Antibody mutations against a PIN domain-containing protein

The target is a PIN domain-containing protein from Cyanophyceae: MADKIFIDTAAWIALLNSRDALHDKARLIMDNLMKQKHPLITTEFVLMEVADAISSPTVRSKTIDFIDNLLSLPILLIIPASQDLWKAGWQFYKQRPDKEWGLTESVL

The starting antibody Fv, numbered sequentially along its heavy (H:) and light (L:) chains, with prefixes reserved for its residues: VH: QVQLQESGGGLVQPRGSLKLSCAASGFDFDYYYMNWVRQAPGKGLEWVARIDLKSLGYATYYADSVRDRFTISRDDSQSMLYLQMNNLKTEDTGIYYCVRDWLGYDDNYWGQGTTLTVSS VL: DIQLTQSPSSLAVSAGEKVTMNCKSSQNLLFILLEKDYLAWYRQKPGQSPKLLIYWASDRASGVPDRFTGSGSGTDFTLTISSVQAEDLAVYYCKQGSPRPTFGGGTKLEIK

Predicted structure:
């Protein structure tokens, strides 16, 4: 059973924004994760942050399509915003000395 | 090794009913989108129906030509795909393929097909 | 639904010749997450089930010879066979991969 890879806001923005310095690398990593059916995890908090960060009128439709692509990915678990999520995420933060926990660490 | 074996085809009169089955083996069936694709004699390929994974709520999609007459379903515990076909028409005649798909990657696989003939 | 129009409907060439066939989509097929076009090419030899040749517009499926090349983007796509072999006698279909996938009408390739 493969560990889930957490994808944070910076990683999603690298995928969405074609002018991000890590865009090409992030895209290649995502393509490989999709081919391998590797389990992915993110949160509604993260996706709201992505939408807020890249929502100008000139790119709004691209951002909408991008988020819609994510909602249709069977390997991506999107954890709902909740108090339980906050508590769990804080415990992981405190217990995370050397674990790799997301696409951002692989990209950056 | 991956195998998809369709069965249940045959000769049926117009307005009749028939249920096709597809037995899957050699892979984790519940991890894949499953489709039925048909081909009338001497004609091209026509997508018929799709059913998504459990994680996507087993959502179903149908070609307009078969909507409300055909029902796609799956049994992940038995690794079986089904197509219930009601109110059959002569234009439903053809070979029906069971098709495995994973987001369009090189993980696509087609069975050998089963033949349905709708004729008076 | 997304309409795929293939051209030509048929063609005949001599072995060794270059073949180009086209697929035009009624809608842009870009899958933004991957920046790849969600279009595939299949080959169906006489009496056989279809076999995947090209996926994501330009990626060659495993075991497919390098004489097969997929190209194009957005709404206009091309399958090229650089040096046709006798075994390439088949009907070729393009397919788009949305939740409601559709096929083109096919291009029949004959070898003179």
């Amino acid at each position: 059973m493969a560990d889930k890879i957490f994808i944070d806001t910076a990683a999603w923005i690298a995928l969405l924004n074609s002018r991000d310095a890590l865009h090409d690398k992030a895209r290649l990593i995502m393509d490989n994760l999709m081919k391998q059916k590797h389990p992915l995890i993110t949160t509604e908090f993260v996706l709201m942050e992505v939408a807020d960060a890249i929502s100008s009128p000139t790119v709004r439709s691209k951002t909408i399509d991008f988020i819609d692509n994510l909602l249709s990915l069977p390997i991506l678990l999107i954890i709902p915003a909740s108090q339980d999520l906050w508590k769990a995420g804080w415990q992981f933060y405190k217990q995370r000395p050397d674990k790799e926990w997301g696409l951002t660490e692989s990209v950056l | 090794q991956v195998q998809l074996q369709e069965s249940g085809g045959g000769l049926v009169q117009p307005r009749g009913s028939l249920k096709l089955s597809c037995a899957a083996s050699g892979f984790d069936f519940d991890y894949y989108y499953m489709n039925w694709v048909r081909q009338a004699p001497g004609k091209g390929l026509e997508w018929v129906a799709r059913i998504d994974l459990k994680s996507l709520g087993y959502a179903t999609y149908y070609a307009d030509s078969v909507r409300d007459r055909f029902t796609i379903s799956r049994d992940d515990s038995q690794s079986m795909l089904y197509l219930q076909m009601n109110n059959l028409k002569t234009e439903d005649t053809g070979i029906y393929y069971c098709v495995r798909d994973w987001l369009g990657y090189d993980d696509n696989y087609w069975g050998q097909g089963t033949t349905l003939t709708v004729s008076s | 639904d997304i309409q795929l129009t293939q051209s030509p409907s048929s063609l005949a060439v001599s072995a060794g010749e270059k073949v180009t066939m086209n697929c035009k989509s009624s809608q842009n097929l870009l899958f933004i997450l991957l920046e790849k076009d969600y279009l595939a090419w299949y080959r169906q030899k006489p009496g056989q089930s279809p076999k995947l040749l090209i996926y994501w517009a330009s990626d060659r499926a495993s075991g497919v010879p390098d004489r097969f090349t997929g190209s194009g983007s957005g709404t206009d796509f091309t399958l090229t066979i650089s040096s046709v072999q006798a075994e390439d006698l088949a009907v070729y279909y393009c397919k788009q991969g949305s939740p409601r996938p559709t096929f083109g009408g096919g291009t029949k390739l004959e070898i003179k």

All structures and binding changes come from a computational model that judges predicted interfaces, and none is measured.

1. Q: What does H:W102D do in CDR-H3? A: It ranks lower than the starting design. H:Trp102 lies against the target's Lys37, Pro74 and Ile75 and hydrogen-bonds to the Met34 backbone. With aspartate, the model cannot place the antibody reliably. A short, charged side chain probably cannot replace the broad ring on this largely nonpolar surface.

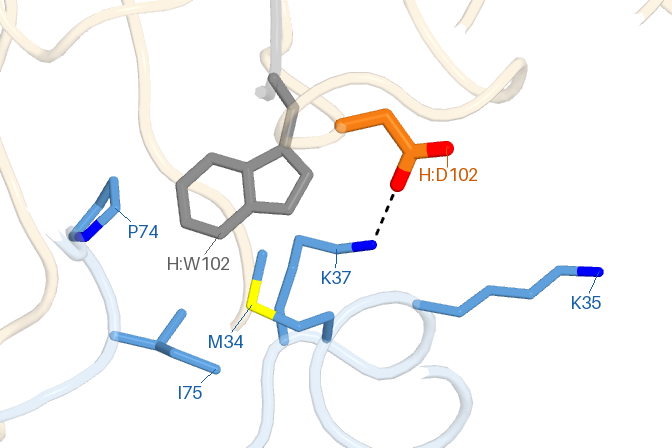
H:W102D beside Met34, Lys35, Lys37, Pro74 and Ile75, with the old side chain gray, the new one orange and target residues blue. Dashes in these pictures mark polar contacts in a single prediction; the description keeps to bonds found in a majority of the models.

2. Q: And its neighbor, H:L103D? A: This is predicted to be harmful. H:Leu103 rests on Met34 and Pro74, and the variant has no dependable pose. The likely cost is putting a charge against hydrophobic side chains.

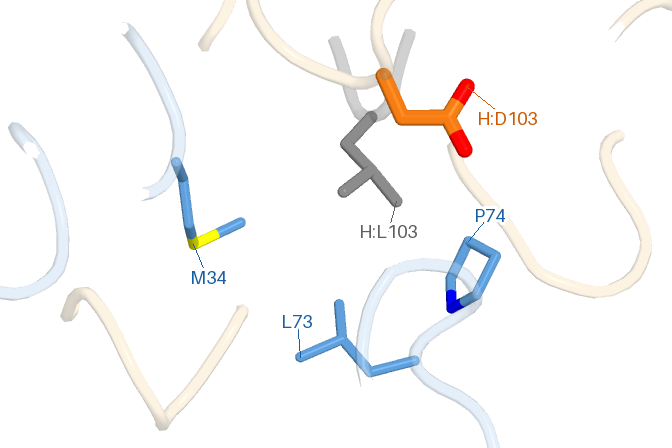
H:L103D with Met34, Leu73 and Pro74.

3. Q: How does H:Y105W + L:Y55E fare? A: It ranks far lower. H:Tyr105 in CDR-H3 hydrogen-bonds to Asp31 and packs against Met34 and Lys35, while framework residue L:Tyr55 only grazes Lys35. The variant's placement is uncertain. Losing the hydroxyl could matter, but the two mutations' effects cannot be separated.

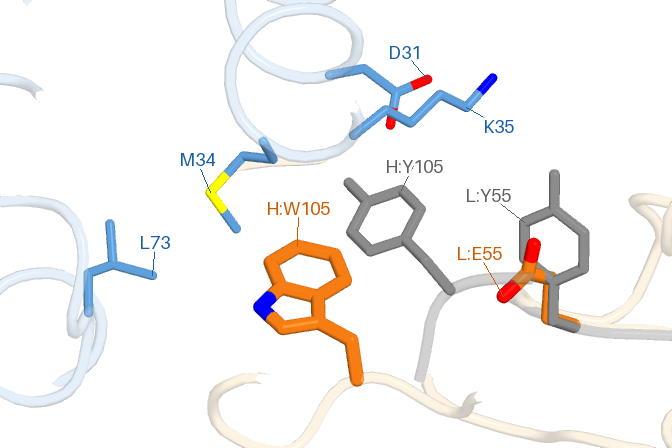
H:Y105W + L:Y55E laid onto the earlier design's pose, with Asp31, Met34, Lys35 and Leu73.

4. Q: What about L:L34Y in CDR-L1? A: It is predicted to be severely damaging. L:Leu34 sits against Met30, Asp31 and Met34, and its backbone hydrogen-bonds to Arg27. Tyrosine yields no trustworthy pose, perhaps because its rigid ring fits this helix face less well than leucine.

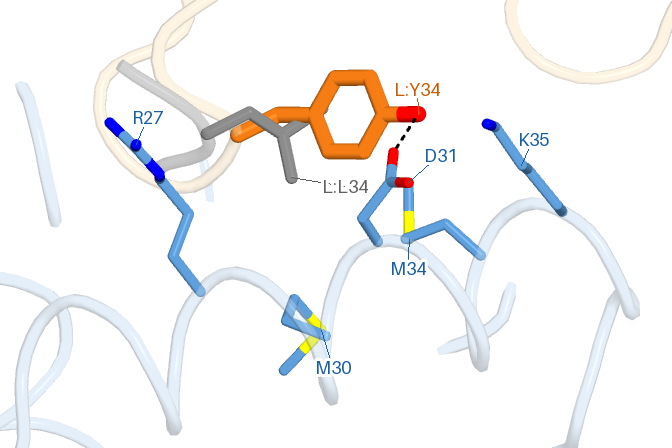
L:L34Y with Arg27, Met30, Asp31, Met34 and Lys35.

5. Q: What follows from H:L53P + H:N108D, in CDR-H2 and CDR-H3? A: The pair ranks higher and becomes the working design. H:Leu53 packs against Pro74, which H:Pro53 only brushes, but H:Ser55 now touches Pro74 and hydrogen-bonds to its backbone. Position H:108 has no lasting target contact before or after. Proline may shape the loop to present the serine, though neither mutation is tested alone.

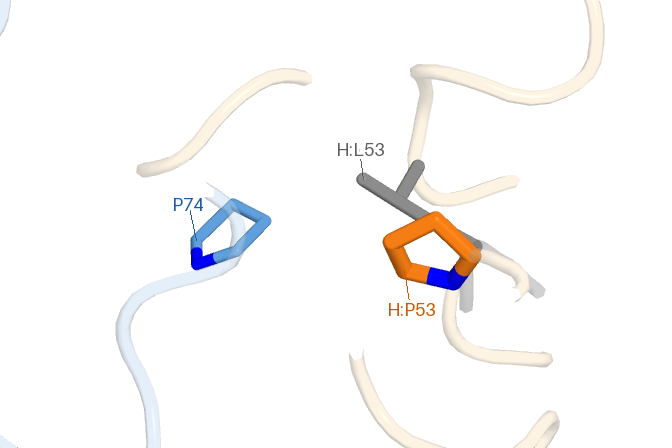
H:L53P with Pro74.

6. Q: Where does H:L56V + L:K36E land? A: It is greatly inferior by the score. H:Leu56 in CDR-H2 covers Ser72 and Pro74, and L:Lys36 in CDR-L1 forms a salt bridge with Asp31. The model finds no convincing arrangement for the variant. Valine has less reach and glutamate could repel Asp31, so either or both may be responsible.

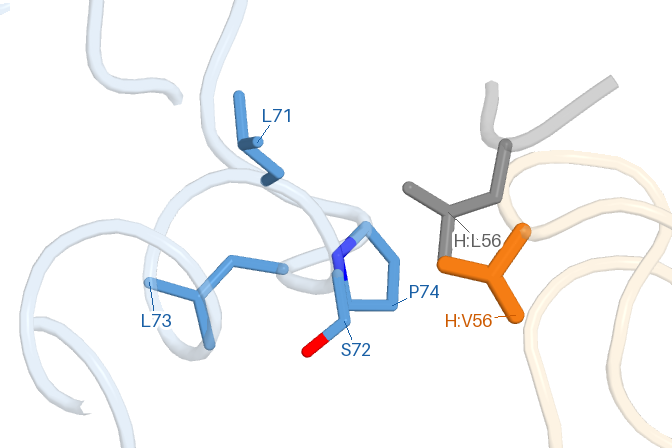
H:L56V with Leu71, Ser72, Leu73 and Pro74.

7. Q: What is the effect of H:Y33F in CDR-H1? A: It is predicted to be advantageous and joins the working design. H:Tyr33 packs against Pro74 and hydrogen-bonds to the Ser72 backbone, whereas phenylalanine keeps only the packing. The ring appears to be the useful part, though the contacts do not explain why removing the hydroxyl helps.

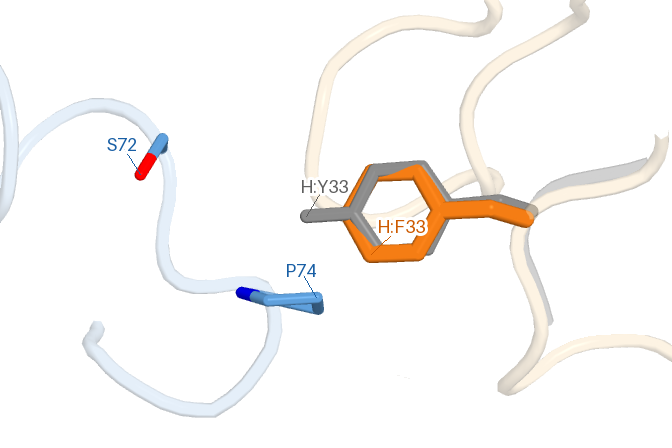
H:Y33F with Ser72 and Pro74.

8. Q: How does L:L34R compare? A: It ranks lower than the working design. L:Leu34 now lies against Met30 and Asp31. Arginine instead touches Met34 and forms a salt bridge with Asp31, while L:Lys36 loses its own bridge to that residue and H:Leu56 leaves Leu73. The new charge pair seems merely to replace an existing one, at the expense of packing.

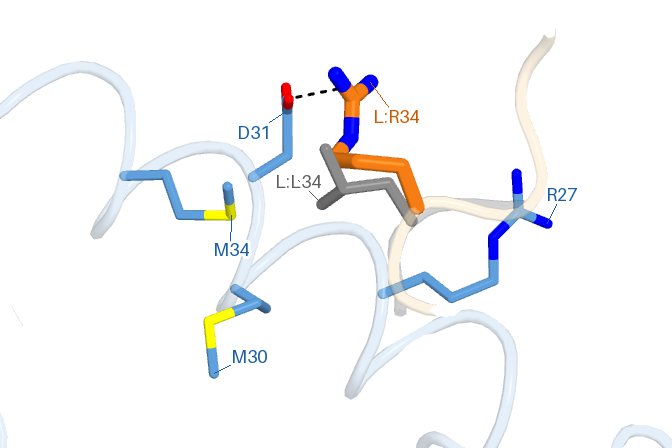
L:L34R with Arg27, Met30, Asp31 and Met34.

9. Q: What happens with H:F33Q? A: The mutation is predicted to be harmful. Where H:Phe33 rests on Pro74, glutamine only skims Ser72 and Pro74. Packing also disappears between H:Ser55 and Pro74, and between L:Glu35 and His23. Alongside round 7, this suggests that the proline favors an aromatic face over a flexible polar group.

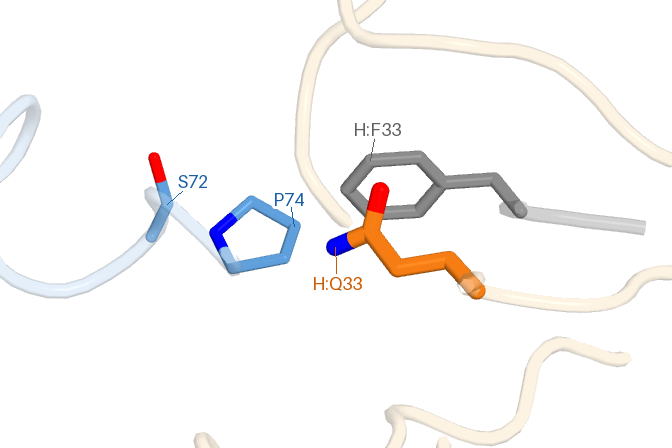
H:F33Q with Ser72 and Pro74.

10. Q: What does L:I32V do in CDR-L1? A: It is superior by the score and is carried forward. L:Ile32 touches Lys62 and Phe66, with a backbone hydrogen bond to Asn69. Valine preserves all of this and adds contact with Asp65. Being one carbon smaller, it may settle more comfortably against the helix.

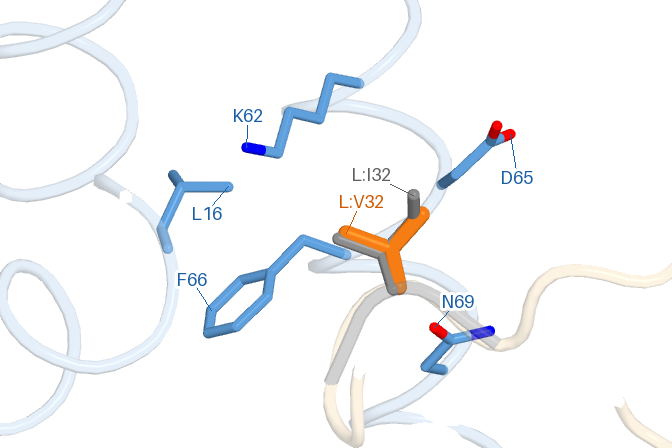
L:I32V with Leu16, Lys62, Asp65, Phe66 and Asn69.

11. Q: What about H:S55V + L:L33W? A: The combination ranks far lower. H:Val55 trades the serine's Pro74 contacts, including the hydrogen bond, for Met1 and Pro39. L:Leu33 nestles among Met30, Phe66, Asn69, Leu70 and Leu73; tryptophan also reaches Trp12, Leu15 and Met34, but loses Leu70 and the backbone bond to Asn69. H:Tyr31 gains Met1 and Lys37, while H:Leu56 leaves Ser72 and Leu73 and H:Trp102 leaves Pro74. The antibody appears to shift, and either mutation could be the cause.

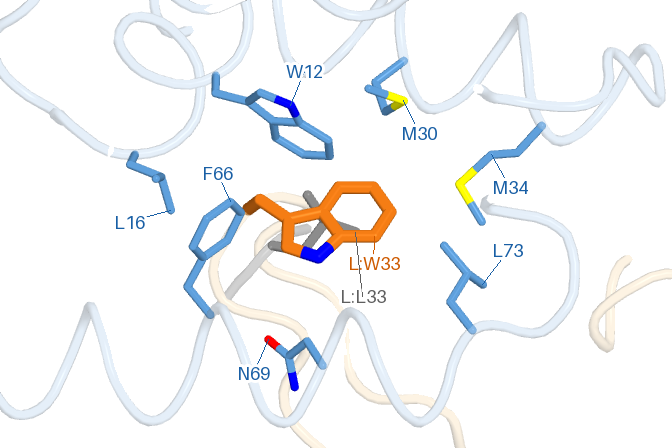
L:L33W with Trp12, Leu16, Met30, Met34, Phe66, Asn69 and Leu73.

12. Q: What comes of L:R100P in CDR-L3? A: It is predicted to be harmless, ranking about level, and is not adopted. Neither arginine nor proline makes a persistent target contact, which probably explains the indifference.

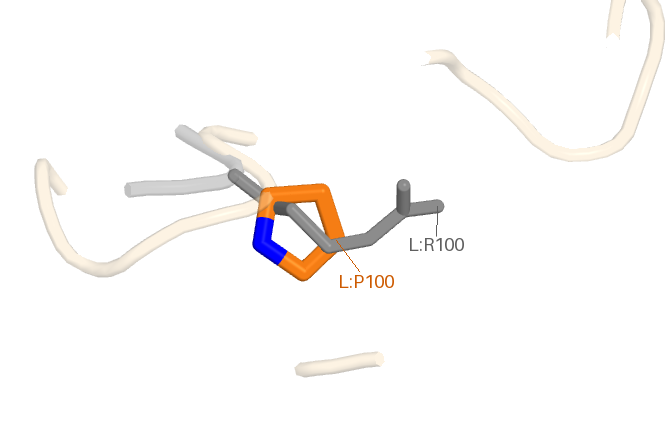
L:R100P, with no target residue near enough to be drawn.

13. Q: How does L:F31Q fare in CDR-L1? A: It is predicted to be very damaging. L:Phe31 lies against Asn69, whereas glutamine just grazes Asn69 and Leu73. On the heavy chain, H:Ser55 loses Pro74, H:Leu56 loses Ser72, and H:Tyr31 picks up Met1 and Lys37. The ring may steady the whole pose more than its modest contact suggests.

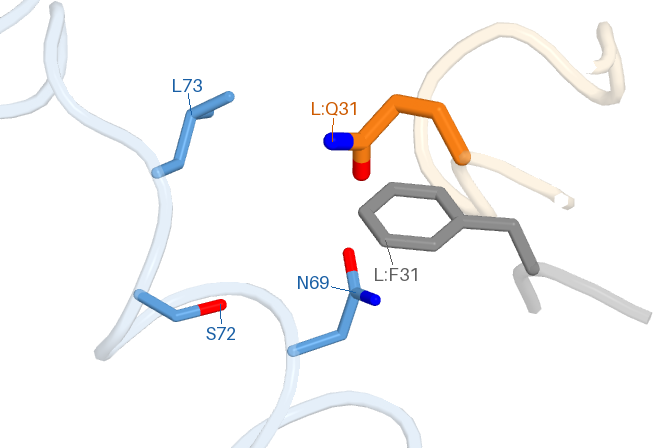
L:F31Q with Asn69, Ser72 and Leu73.

14. Q: What does H:Y105L do? A: It ranks far below the working design. Leucine cannot make the tyrosine's hydrogen bond to Asp31, and it hardly reaches Met34 and Lys35. Hydrophobicity alone seems insufficient where tyrosine supplies both a ring and a polar tip.

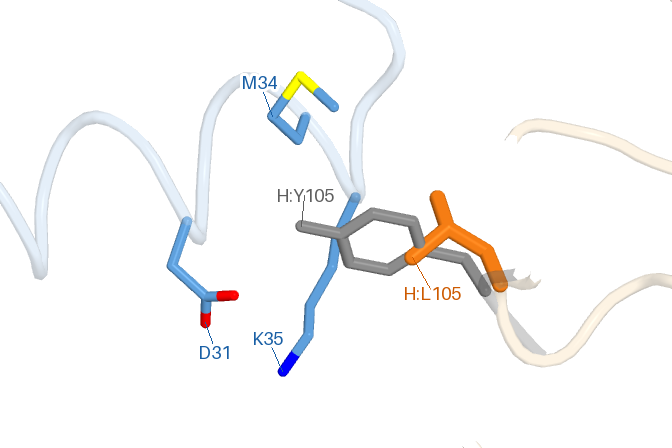
H:Y105L with Asp31, Met34 and Lys35.

15. Q: And H:Y105L + L:Y55W together? A: This too is greatly inferior by the score. The H:Tyr105 contacts and the light touch of L:Tyr55 on Lys35 vanish, with neither replacement holding the target, and L:Glu35 stops packing against His23. The larger framework ring evidently does not make up for the loss seen in round 14.

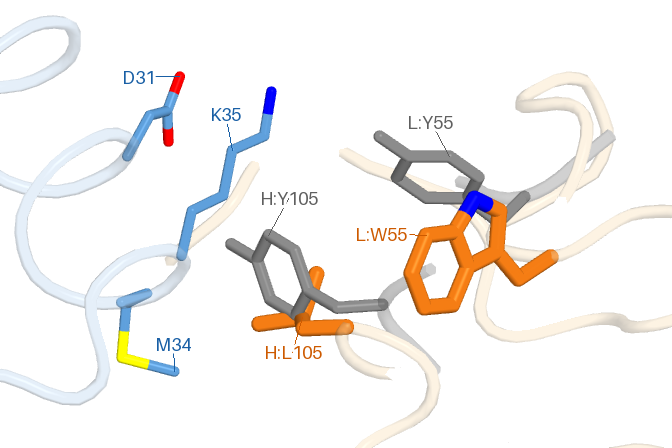
H:Y105L + L:Y55W with Asp31, Met34 and Lys35.

16. Q: What follows from L:F31S? A: It is predicted to be highly harmful. Serine removes the ring that lies on Asn69, and no reliable pose emerges. As with glutamine, a smaller polar side chain seems unable to support this part of the interface.

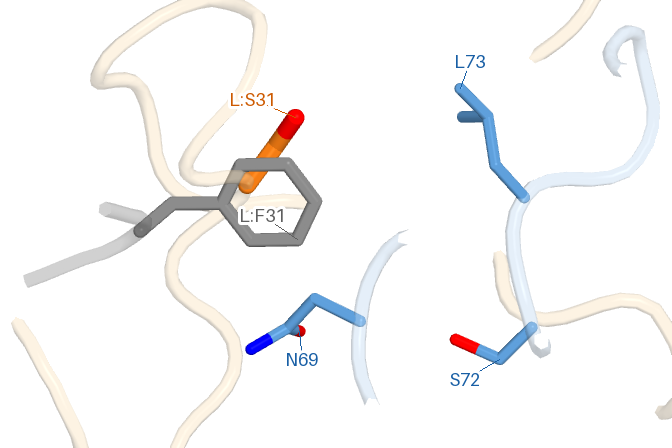
L:F31S with Asn69, Ser72 and Leu73.

17. Q: Where does H:S55F rank? A: Far lower than the working design. Phenylalanine gives up the serine's packing and hydrogen bond at Pro74 and meets Pro39 instead. H:Leu56 moves from Ser72 and Leu73 to Ile75, H:Tyr31 touches Met1, and H:Trp102 exchanges packing on Met34 for a bond to its backbone. As with valine in round 11, losing the hydroxyl and adding bulk may displace CDR-H2.

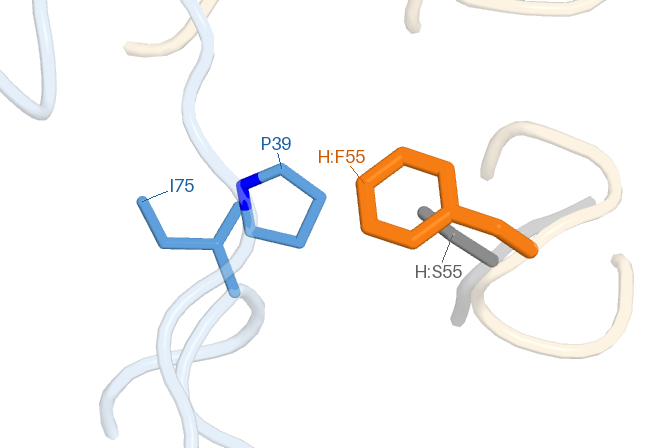
H:S55F with Pro39 and Ile75, the old binder laid onto the new pose.

The best design overall is the one reached in round 10, carrying H:Y33F + H:L53P + H:N108D + L:I32V. It ranks far higher than the start, and its interface is predicted with confidence.

Its sequence is: VH: QVQLQESGGGLVQPRGSLKLSCAASGFDFDYYFMNWVRQAPGKGLEWVARIDPKSLGYATYYADSVRDRFTISRDDSQSMLYLQMNNLKTEDTGIYYCVRDWLGYDDDYWGQGTTLTVSS VL: DIQLTQSPSSLAVSAGEKVTMNCKSSQNLLFVLLEKDYLAWYRQKPGQSPKLLIYWASDRASGVPDRFTGSGSGTDFTLTISSVQAEDLAVYYCKQGSPRPTFGGGTKLEIK

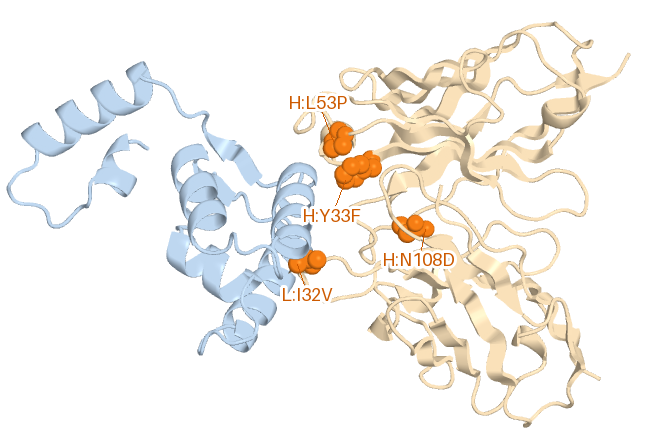
The final complex, with the target pale blue, the binder pale orange and side chains that differ from the start as orange spheres.

What does this target want from a binder? Around Pro74, the predictions favor nonpolar packing from H:Phe33, H:Leu56, H:Trp102 and H:Leu103, with a small hydrogen-bond donor, H:Ser55, meeting the backbone. H:Pro53 and H:Asp108 are supported only as a pair.

Along the helix from Lys62 to Leu70, they favor an aromatic ring at L:31 and a compact valine at L:32. Leucine stays at L:33, where it reaches Met30, Phe66 and Leu73, and the backbones of both L:32 and L:33 bond to Asn69.

Around Asp31, they favor the ring and hydroxyl of H:Tyr105, the positive charge of L:Lys36, and leucine over tyrosine or arginine at L:34. The modelled interface also pairs L:Glu35 with Arg27 and H:Asp107 with Lys37, though neither pairing is tested.

The predictions argue against aspartate at H:102 or H:103, polar replacements for the rings at H:33 and L:31, leucine at H:105 and a bulky hydrophobe at H:55. They also discourage gaining a new contact at the cost of the hydrogen bonds and packing that hold the pose in place.